A glutamate projected from a helix of human BTB/POZ domain-containing protein 19 (BTBD19), placing a negative charge between an exposed strand edge and a patch of threonine and phenylalanine side chains. An 81-residue minibinder was modelled across this site. All structures and binding outcomes described here came from computation, not from experiment.

Target sequence: MEPLGLVVHGKAEPFSAALRSLVNNPRYSDVCFVVGQERQEVFAHRCLLACRCNFFQRLLGTEPGPGVPSPVVLSTVPTEAFLAVLEFLYTNSVKLYRHSVLEVLTAAVEYGLEELRELCLQFVVKVLDVDLVCEALQVAVTFGLGQLQERCVAFIEAHSQEALRTRGFLELSAAALLPLLRSDKLCVDEAELVRAARSWARVGAAVLERPVAEVAAPVVKELRLALLAPAELSALEEQNRQEPLIPVEQIVEAWKCHALRRGDEARGAPCRRRRGTLPREHHRFLDLSFK

Starting binder sequence: SKIVFIRIWAWRHSPERIIRYAWEEAREYAEEGYEVWIFIFGGDEEELRRIFEALKELLEKAGLKVRIEIKDGTIWIEARE

A model of the two together, with the target as the first chain:
């Protein structure tokens, strides 16, 4: 029989405080990071980084040479977010803030820090608001964070008109916008949604240096044009002539739905009114459910 | 050795702009003795593949030792002299 032993523990707070005192401390440091646009120097300790993070283990696998530590430049991460990562690596704890948590989350994904990633995700959900939600959605889609994506979509569904008016909405990728446009729960009148989509596509066209129609192509089929009033659809045709957004075939299918008064029989185009929107007079021809 | 990390959000830029920016930054830093790590996130799979092939060719023509991968919608580049 093996002798019995007991694991005993010292006080956690003094241990954590001692390690926290080494964050960005040149004492005993053997690596220097140059961080952010201001190129701020951040001192770190190779042994702590490598034992806590496989990314840094791979990066710092060779022994430091004699003399001054070689710099590692991190030009695109904010210093505050990088210091948060270091604090977590050194002490297994970190204080998170709404203004920086998405950058800390991004760094956690880049460095392969699964636990920090999950802690950041939990925090983002807690502090989610109208002004953050679209940027959070974009991060979730970019990194395949399905649970965060679902929470962001649900939040936008509950605050639809407010969310669509944010700068974060205009800056979404097509991949991030698609889940919103596919949602029956997006509480926005379809005419307003078409206007939001055009605004979104104009911003994307300027950023991507591509025509509005090219930027919009991945998402425009999700617009439910049969829900537009005939006057609105006519105005869309004129706008489309001047600044193409939507293929003419999609507009023709919407007119066909109106003309036949059987939208669901006009080749499978979505005719369902989005839940929570008020019915309009022209919807009665589409045999739609009304609330 | 010196290391520089560059992060690019692919969906915010045209493929041509991404290729130009990543090429110029990698070459300039590599000439200063840096090992260059570039992460390009997101974007359409076909566009990422085009960016990948173009950057691999350009960096290798510059005489840089390059390791480049595509994984999970991300291009990972390591380049050095």
């Amino acid at each position: 029989m093996e002798p019995l032993g007991l694991v005993v523990h010292g006080k956690a707070e003094p241990f954590s405080a001692a390690l926290r005192s080494l964050v960005n401390n040149p004492r005993y440091s053997d690596v220097c990071f140059v961080v952010g646009q201001e190129r701020q120097e951040v001192f770190a300790h190779r042994c702590l980084l490598a034992c806590r993070c496989n990314f840094f283990q791979r990066l710092l696998g060779t022994e430091p040479g004699p003399g001054v530590p070689s710099p590692v430049v991190l030009s695109t991460v904010p210093t505050e977010a990088f210091l948060a990562v270091l604090e977590f690596l050194y002490t297994n704890s970190v204080k998170l803030y709404r203004h920086s948590v998405l950058e800390v989350l991004t760094a956690a994904v880049e460095y392969g820090l699964e636990e920090l990633r999950e802690l950041c995700l939990q925090f983002v959900v807690k502090v989610l608001d109208v002004d953050l939600v679209c940027e959070a959605l974009q991060v979730a889609v970019t990194f395949g964070l399905g649970q965060l994506q679902e929470r962001c979509v649900a939040f936008i569904e509950a605050h639809s008109q407010e969310a669509l008016r944010t700068r974060g909405f205009l800056e979404l990728s097509a991949a991030a916008l698609l889940p919103l446009l596919r949602s029956d729960k997006l509480c926005v009148d379809e005419a307003e949604l078409v206007r939001a989509a055009r605004s979104w596509a104009r911003v994307g066209a300027a950023v991507l240096e591509r025509p509005v129609a090219e930027v919009a192509a991945p998402v425009v089929k999700e617009l439910r044009l049969a829900l537009l009033a005939p006057a609105e659809l006519s105005a869309l045709e004129e706008q489309n002539r001047q600044e193409p957004l939507i293929p003419v075939e999609q507009i023709v299918e919407a007119w066909k739905c109106h003309a036949l008064r059987r939208g669901d029989e006009a080749r499978g185009a979505p005719c369902r009114r989005r839940r929570g929107t008020l019915p309009r007079e022209h919807h009665r021809f589409l045999d739609l459910s009304f609330k | 050795s010196k290391i520089v990390f560059i992060r690019i959000w692919a969906w915010r830029h045209s493929p041509e702009r991404i290729i130009r920016y990543a090429w110029e930054e990698a070459r300039e830093y590599a000439e200063e003795g840096y090992e260059v790590w570039i992460f390009i996130f997101g974007g359409d799979e076909e566009e990422l593949r085009r960016i990948f092939e173009a950057l691999k060719e350009l960096l290798e023509k510059a005489g840089l030792k390059v390791r480049i991968e595509i994984k999970d919608g991300t291009i990972w580049i390591e380049a050095r002299e």

In the starting model, the binder's first strand paired with the target's backbone at Pro71 and Val73. Binder Arg7 formed a salt bridge with the glutamate, target Glu110, while binder Trp9 rested on the neighbouring patch. Each candidate was compared with the parent sequence, meaning the best design at that point.

The first candidate was F41R/D44S. Binder Phe41, on the second strand, lay against target Glu110 and Phe143, while loop residue Asp44 had no lasting contact. Predicted affinity rose sharply, and this became the parent sequence. Arg41 stayed against Phe143 and formed a salt bridge with Glu110, whereas Ser44 made no contact. Giving the glutamate a charged partner was the likely benefit, although the two edits were not tested separately.

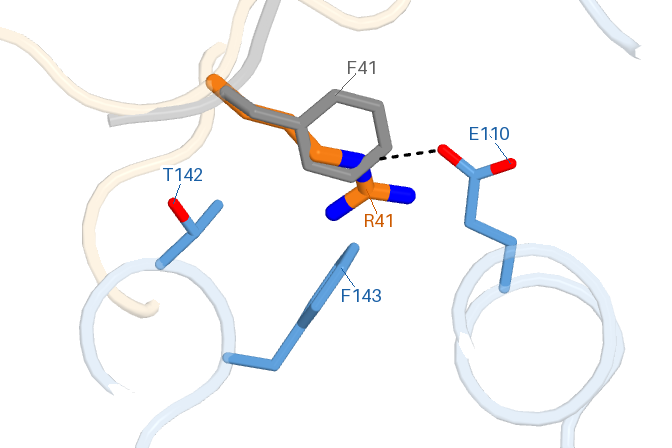
F41R is shown with target Glu110, Thr142 and Phe143, with the old side chain gray, the new one orange and target residues blue. In every panel, a dashed line is a polar contact in that particular model; the text goes by what most predictions agree on, which may be fewer bonds.

Next came A10L/R41Y/S44T. It replaced that bridging arginine and two binder loop residues: Ala10, which grazed target Leu208, and Ser44, which had no partner. The variant was predicted to bind more tightly, and all three edits were carried forward. Tyr41 hydrogen-bonded to target Glu110 and lay against both it and Phe143, while Leu10 and Thr44 held no contact. Tyrosine plausibly suited this mixed surface by offering both a ring and a hydroxyl.

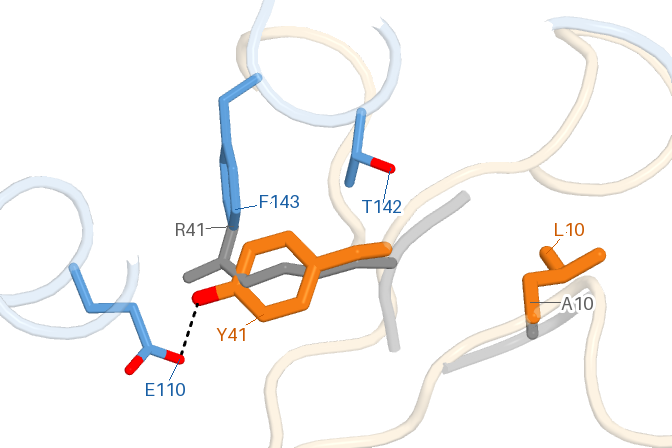
R41Y and A10L are shown with target Glu110, Thr142 and Phe143.

In L10A/R12M/F39M, binder loop residue Arg12 had brushed target Val207 and Leu208, while Leu10 and second-strand Phe39 had no stable contact in the parent. Computed binding held steady, so the parent sequence stayed. Met12 brushed the same pair, and Ala10 and Met39 found no partner, which suggested that little had been gained or given up.

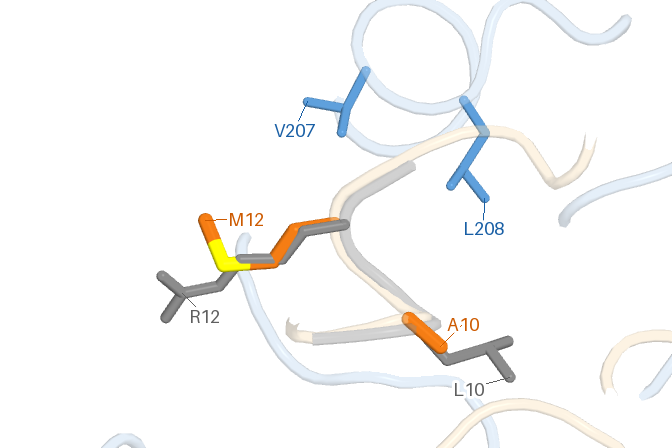
R12M and L10A are shown with target Val207 and Leu208.

W9F/L10A/E45L shrank binder Trp9, which covered target Thr106, Thr142 and Phe143, and changed the noncontacting Leu10 and second-helix Glu45. This candidate was expected to be on par with the parent sequence and was not kept. Phe9 only skimmed Thr106 and Phe143, and binder Arg7 lost contacts with target Thr76. The thinner packing did not explain the level outcome.

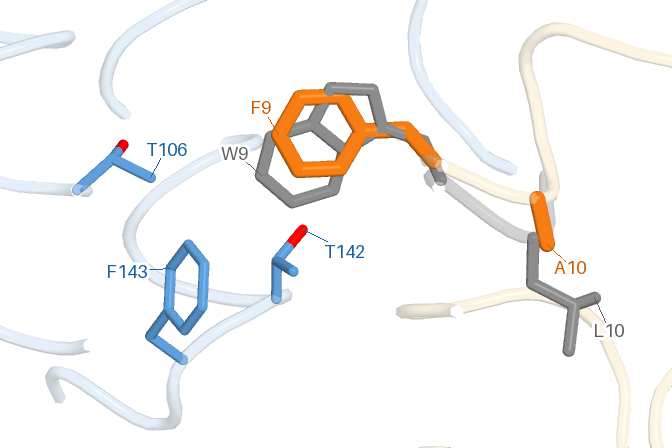
W9F and L10A are shown with target Thr106, Thr142 and Phe143.

L10A/W11Y/E24K altered binder Trp11, a loop residue lying on target Gln138, Thr142 and Ser173, along with Leu10 and first-helix Glu24, neither of which engaged the target. Predicted affinity stayed level, and the parent sequence was retained. Tyr11 kept Gln138 and Ser173 but not Thr142. A salt bridge from binder Arg17 to target Glu209 disappeared as one from binder Glu78 to target Arg58 appeared, so the changes may have cancelled.

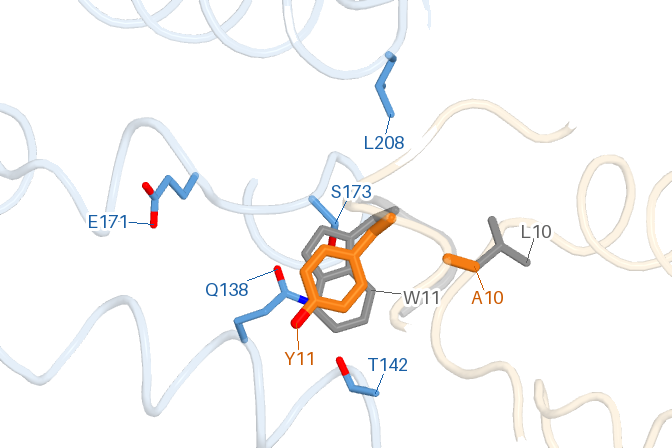
W11Y and L10A are shown with target Gln138, Thr142, Glu171, Ser173 and Leu208.

R7M/L10A/F39R replaced binder Arg7, which hydrogen-bonded to the backbone of target Thr76 and paired with Glu103 and Glu110, plus the unengaged Leu10 and Phe39. The variant was modelled to bind far less tightly and was dropped. Met7 still touched Thr76 and Glu110 but could form no salt bridges, while Arg39 bridged to Glu110. A charge supplied from the adjacent strand apparently could not replace Arg7's network, though Arg39 may have carried its own cost.

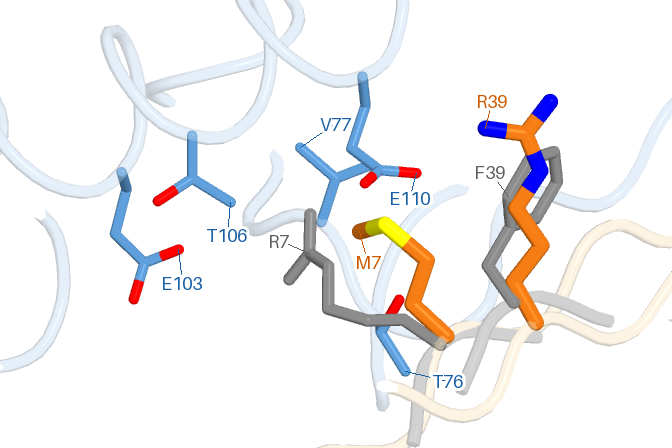
R7M and F39R are shown with target Thr76, Val77, Glu103, Thr106 and Glu110.

L10V/E35L changed binder Leu10 and second-strand Glu35, both without lasting target contacts. Computed binding deteriorated, and the parent sequence stood. Val10 grazed target Leu208, and Leu35 had no partner. Elsewhere, hydrogen bonds to target Ser75 and Thr76 were lost, and binder Glu16 approached the like-charged target Glu209, so the penalty may have been indirect.

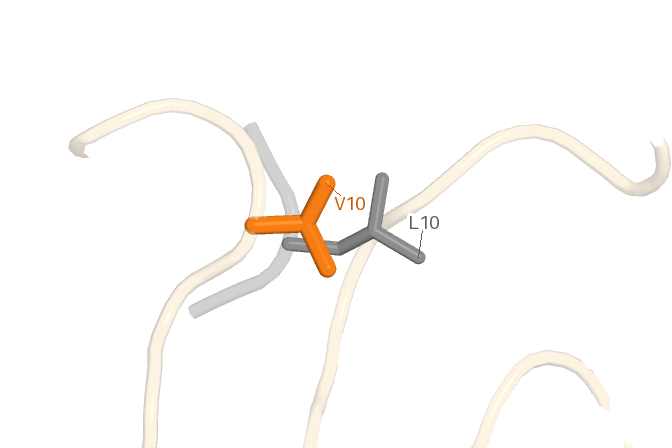
L10V is shown with no target residue near enough to draw.

I3F/L10A enlarged binder Ile3, which touched target Leu59 and paired with the backbone of Val73, and shortened the noncontacting Leu10. The prediction was for a better binder, and this became the parent sequence. Phe3 additionally reached target Val72 and made a backbone hydrogen bond with Pro71, while Ala10 brushed Leu208. The ring may have seated the strand more snugly, but neither edit was isolated.

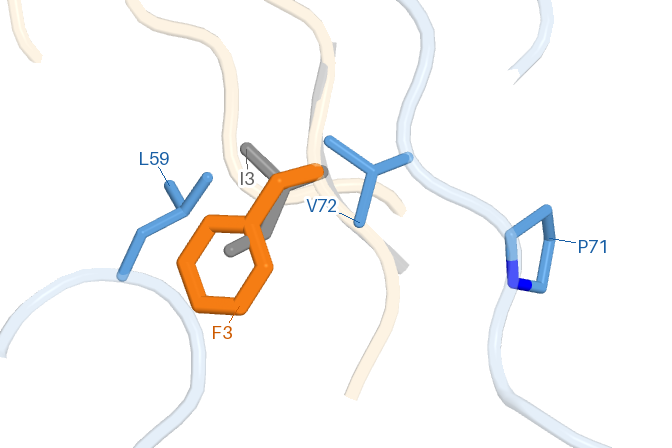
I3F is shown with target Leu59, Pro71 and Val72.

F3I/H13F/R50E removed that ring from target Leu59 and Val72. It also changed binder loop residue His13, which skimmed target Val207 and Leu208, and helical Arg50, which sat near target Arg210. Predicted affinity was about unchanged, leaving the parent sequence in place. Ile3 lost the Val72 and Pro71 contacts, Phe13 grazed Leu208, and Glu50 had no partner. Relief of the repulsion between arginines perhaps offset the losses.

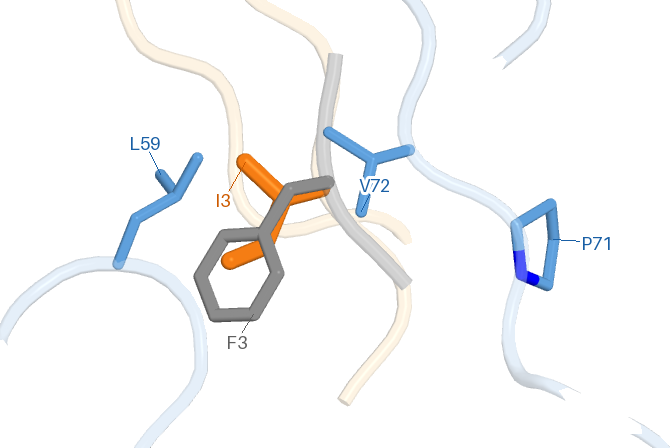
F3I is shown with target Leu59, Pro71 and Val72.

F3I/A10S/E16D combined the same reversal with edits to binder Ala10 and first-helix Glu16, which lightly touched target Leu208 and Arg210, respectively. This variant was predicted to bind less tightly and was set aside. Here Ile3 kept the contacts of Phe3, Ser10 still grazed Leu208, and Asp16 had no partner. Binder Tyr41 lost its packing against target Thr142, but the contacts offered no clear cause.

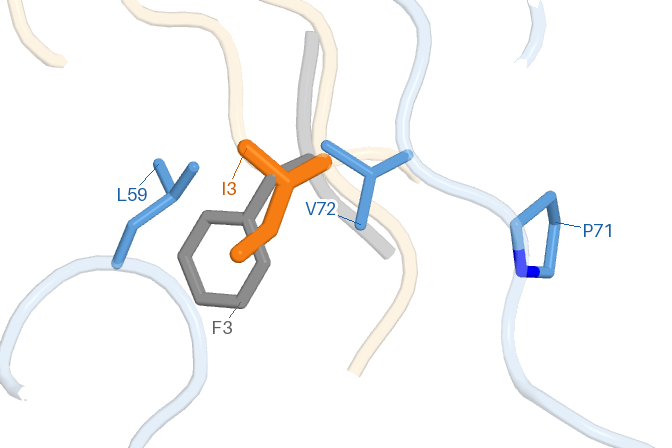
F3I is drawn beside target Leu59, Pro71 and Val72.

V4W/W9S/R17N changed three contacting binder residues: Val4 against target Val73, Trp9 on the patch around Phe143, and first-helix Arg17, salt-bridged to Glu209. Computed binding deteriorated greatly, and the edits were discarded. The binder could not be placed reliably, so no new contacts could be read. Stripping away a ring and a charge while adding bulk to the paired strand offered several possible causes.

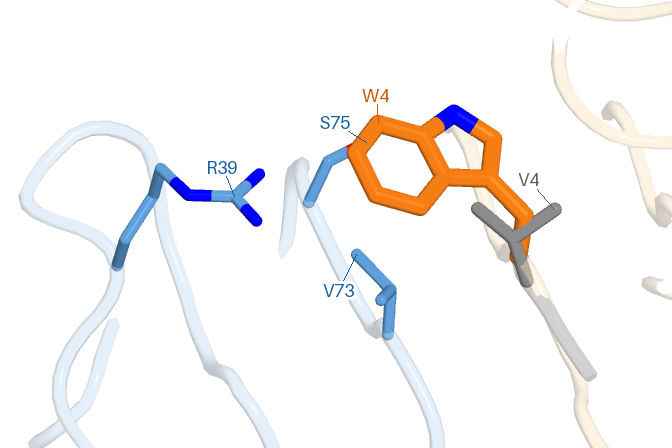
V4W is shown with target Arg39, Val73 and Ser75.

F3I/R12L/W23L again took binder Phe3 off target Leu59 and Val72. It also replaced Arg12, which brushed target Glu171 and Val207, and first-helix Trp23, which had no target partner. The candidate was expected to be a far poorer binder and was not adopted. Ile3 lost Val72 and Pro71, Leu12 grazed Val207 and Leu208, and binder Trp9 and Trp11 each lost some packing. Since Ile3 had been tolerated elsewhere, one possibility was that Trp23 supported the binder's own fold.

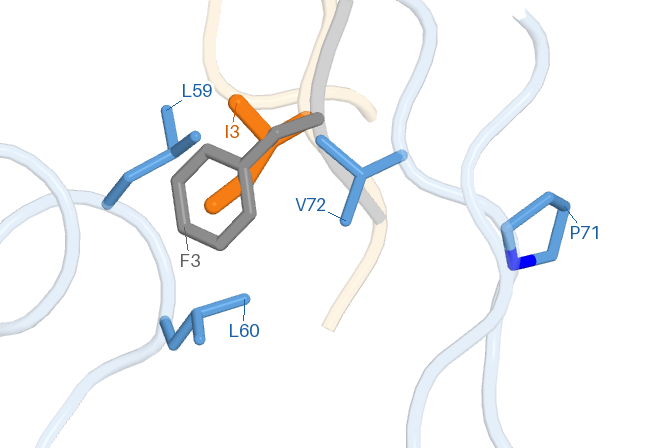
F3I is shown with target Leu59, Leu60, Pro71 and Val72.

S1M/F3V/W37Y edited the binder's terminal Ser1, which grazed target Ser70, Phe3 on Leu59 and Val72, and second-strand Trp37 on Phe55. Predicted affinity remained level, and the parent sequence was kept. Met1 reached target Leu60 and hydrogen-bonded to Ser70, Val3 retained Leu59 and the strand pairing, and Tyr37 lost contact. Binder Phe5 now lay against target Phe55, Leu59 and Val72, possibly compensating for its smaller neighbours.

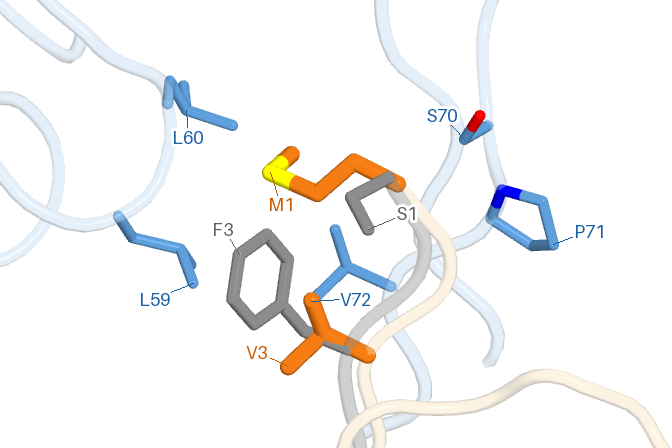
F3V and S1M are shown with target Leu59, Leu60, Ser70, Pro71 and Val72.

F3I/F5L/F39W exchanged three binder phenylalanines: Phe3 on target Leu59 and Val72, first-strand Phe5 on Leu74 and Glu110, and the unengaged Phe39. Computed binding improved slightly, and the edits were kept. Ile3 retained Leu59, while Leu5 preserved the Leu74 contact and backbone pairing with target Val73 and Ser75. Trp39 now reached target Phe55 and Glu110. Its larger ring may have more than made up for the trimming of the first strand.

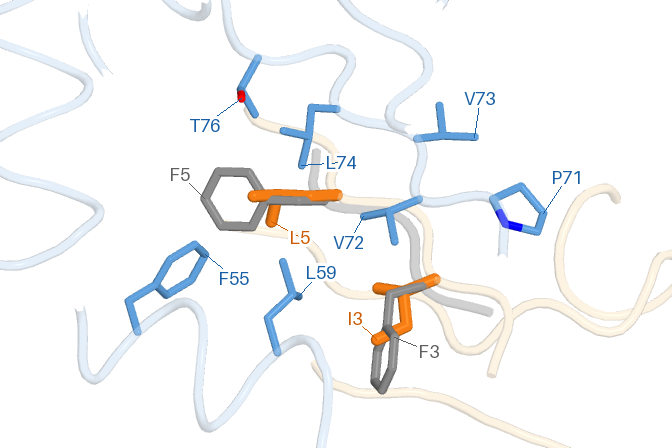
F5L and F3I are shown with target Phe55, Leu59, Pro71, Val72, Val73, Leu74 and Thr76.

That candidate was the best overall. It differed from the start by F5L/F39W/F41Y/D44T, had a confidently modelled interface, and was predicted to bind far better than the starting binder.

Final binder sequence: SKIVLIRIWAWRHSPERIIRYAWEEAREYAEEGYEVWIWIYGGTEEELRRIFEALKELLEKAGLKVRIEIKDGTIWIEARE

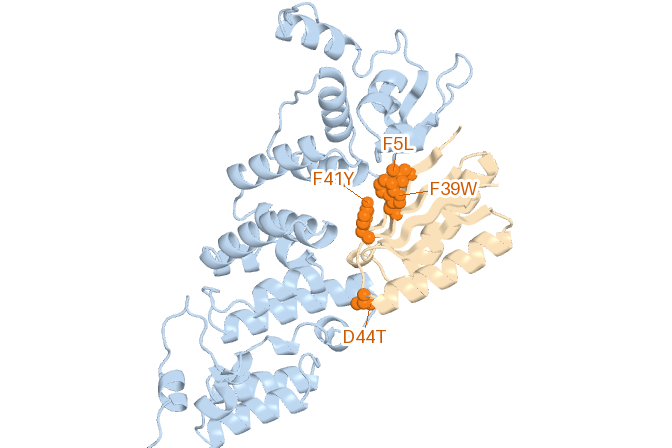
The final complex is shown with the target pale blue, the binder pale orange and the side chains that differed from the start as orange spheres.

The predictions favored a binder whose positions 3 to 5 paired with the target strand at Val73 and Ser75, with hydrophobic side chains of flexible size facing Leu59 and Leu74. Around target Glu110, they favored arginine at binder position 7, tyrosine at 41 to combine hydrogen bonding with packing on Phe143, and, more tentatively, tryptophan at 39 alongside leucine at 5. Aromatic residues at binder positions 9 and 11 covered the surface around target Thr142, with smaller rings tolerated, while binder Arg17 and Glu47 complemented target Glu209 and Arg210. The changes to avoid, each seen only alongside other edits, were moving the arginine from 7 to 39, combining a bulky position 4 with the loss of Trp9 and Arg17, and replacing Trp23 and Arg12 with leucines.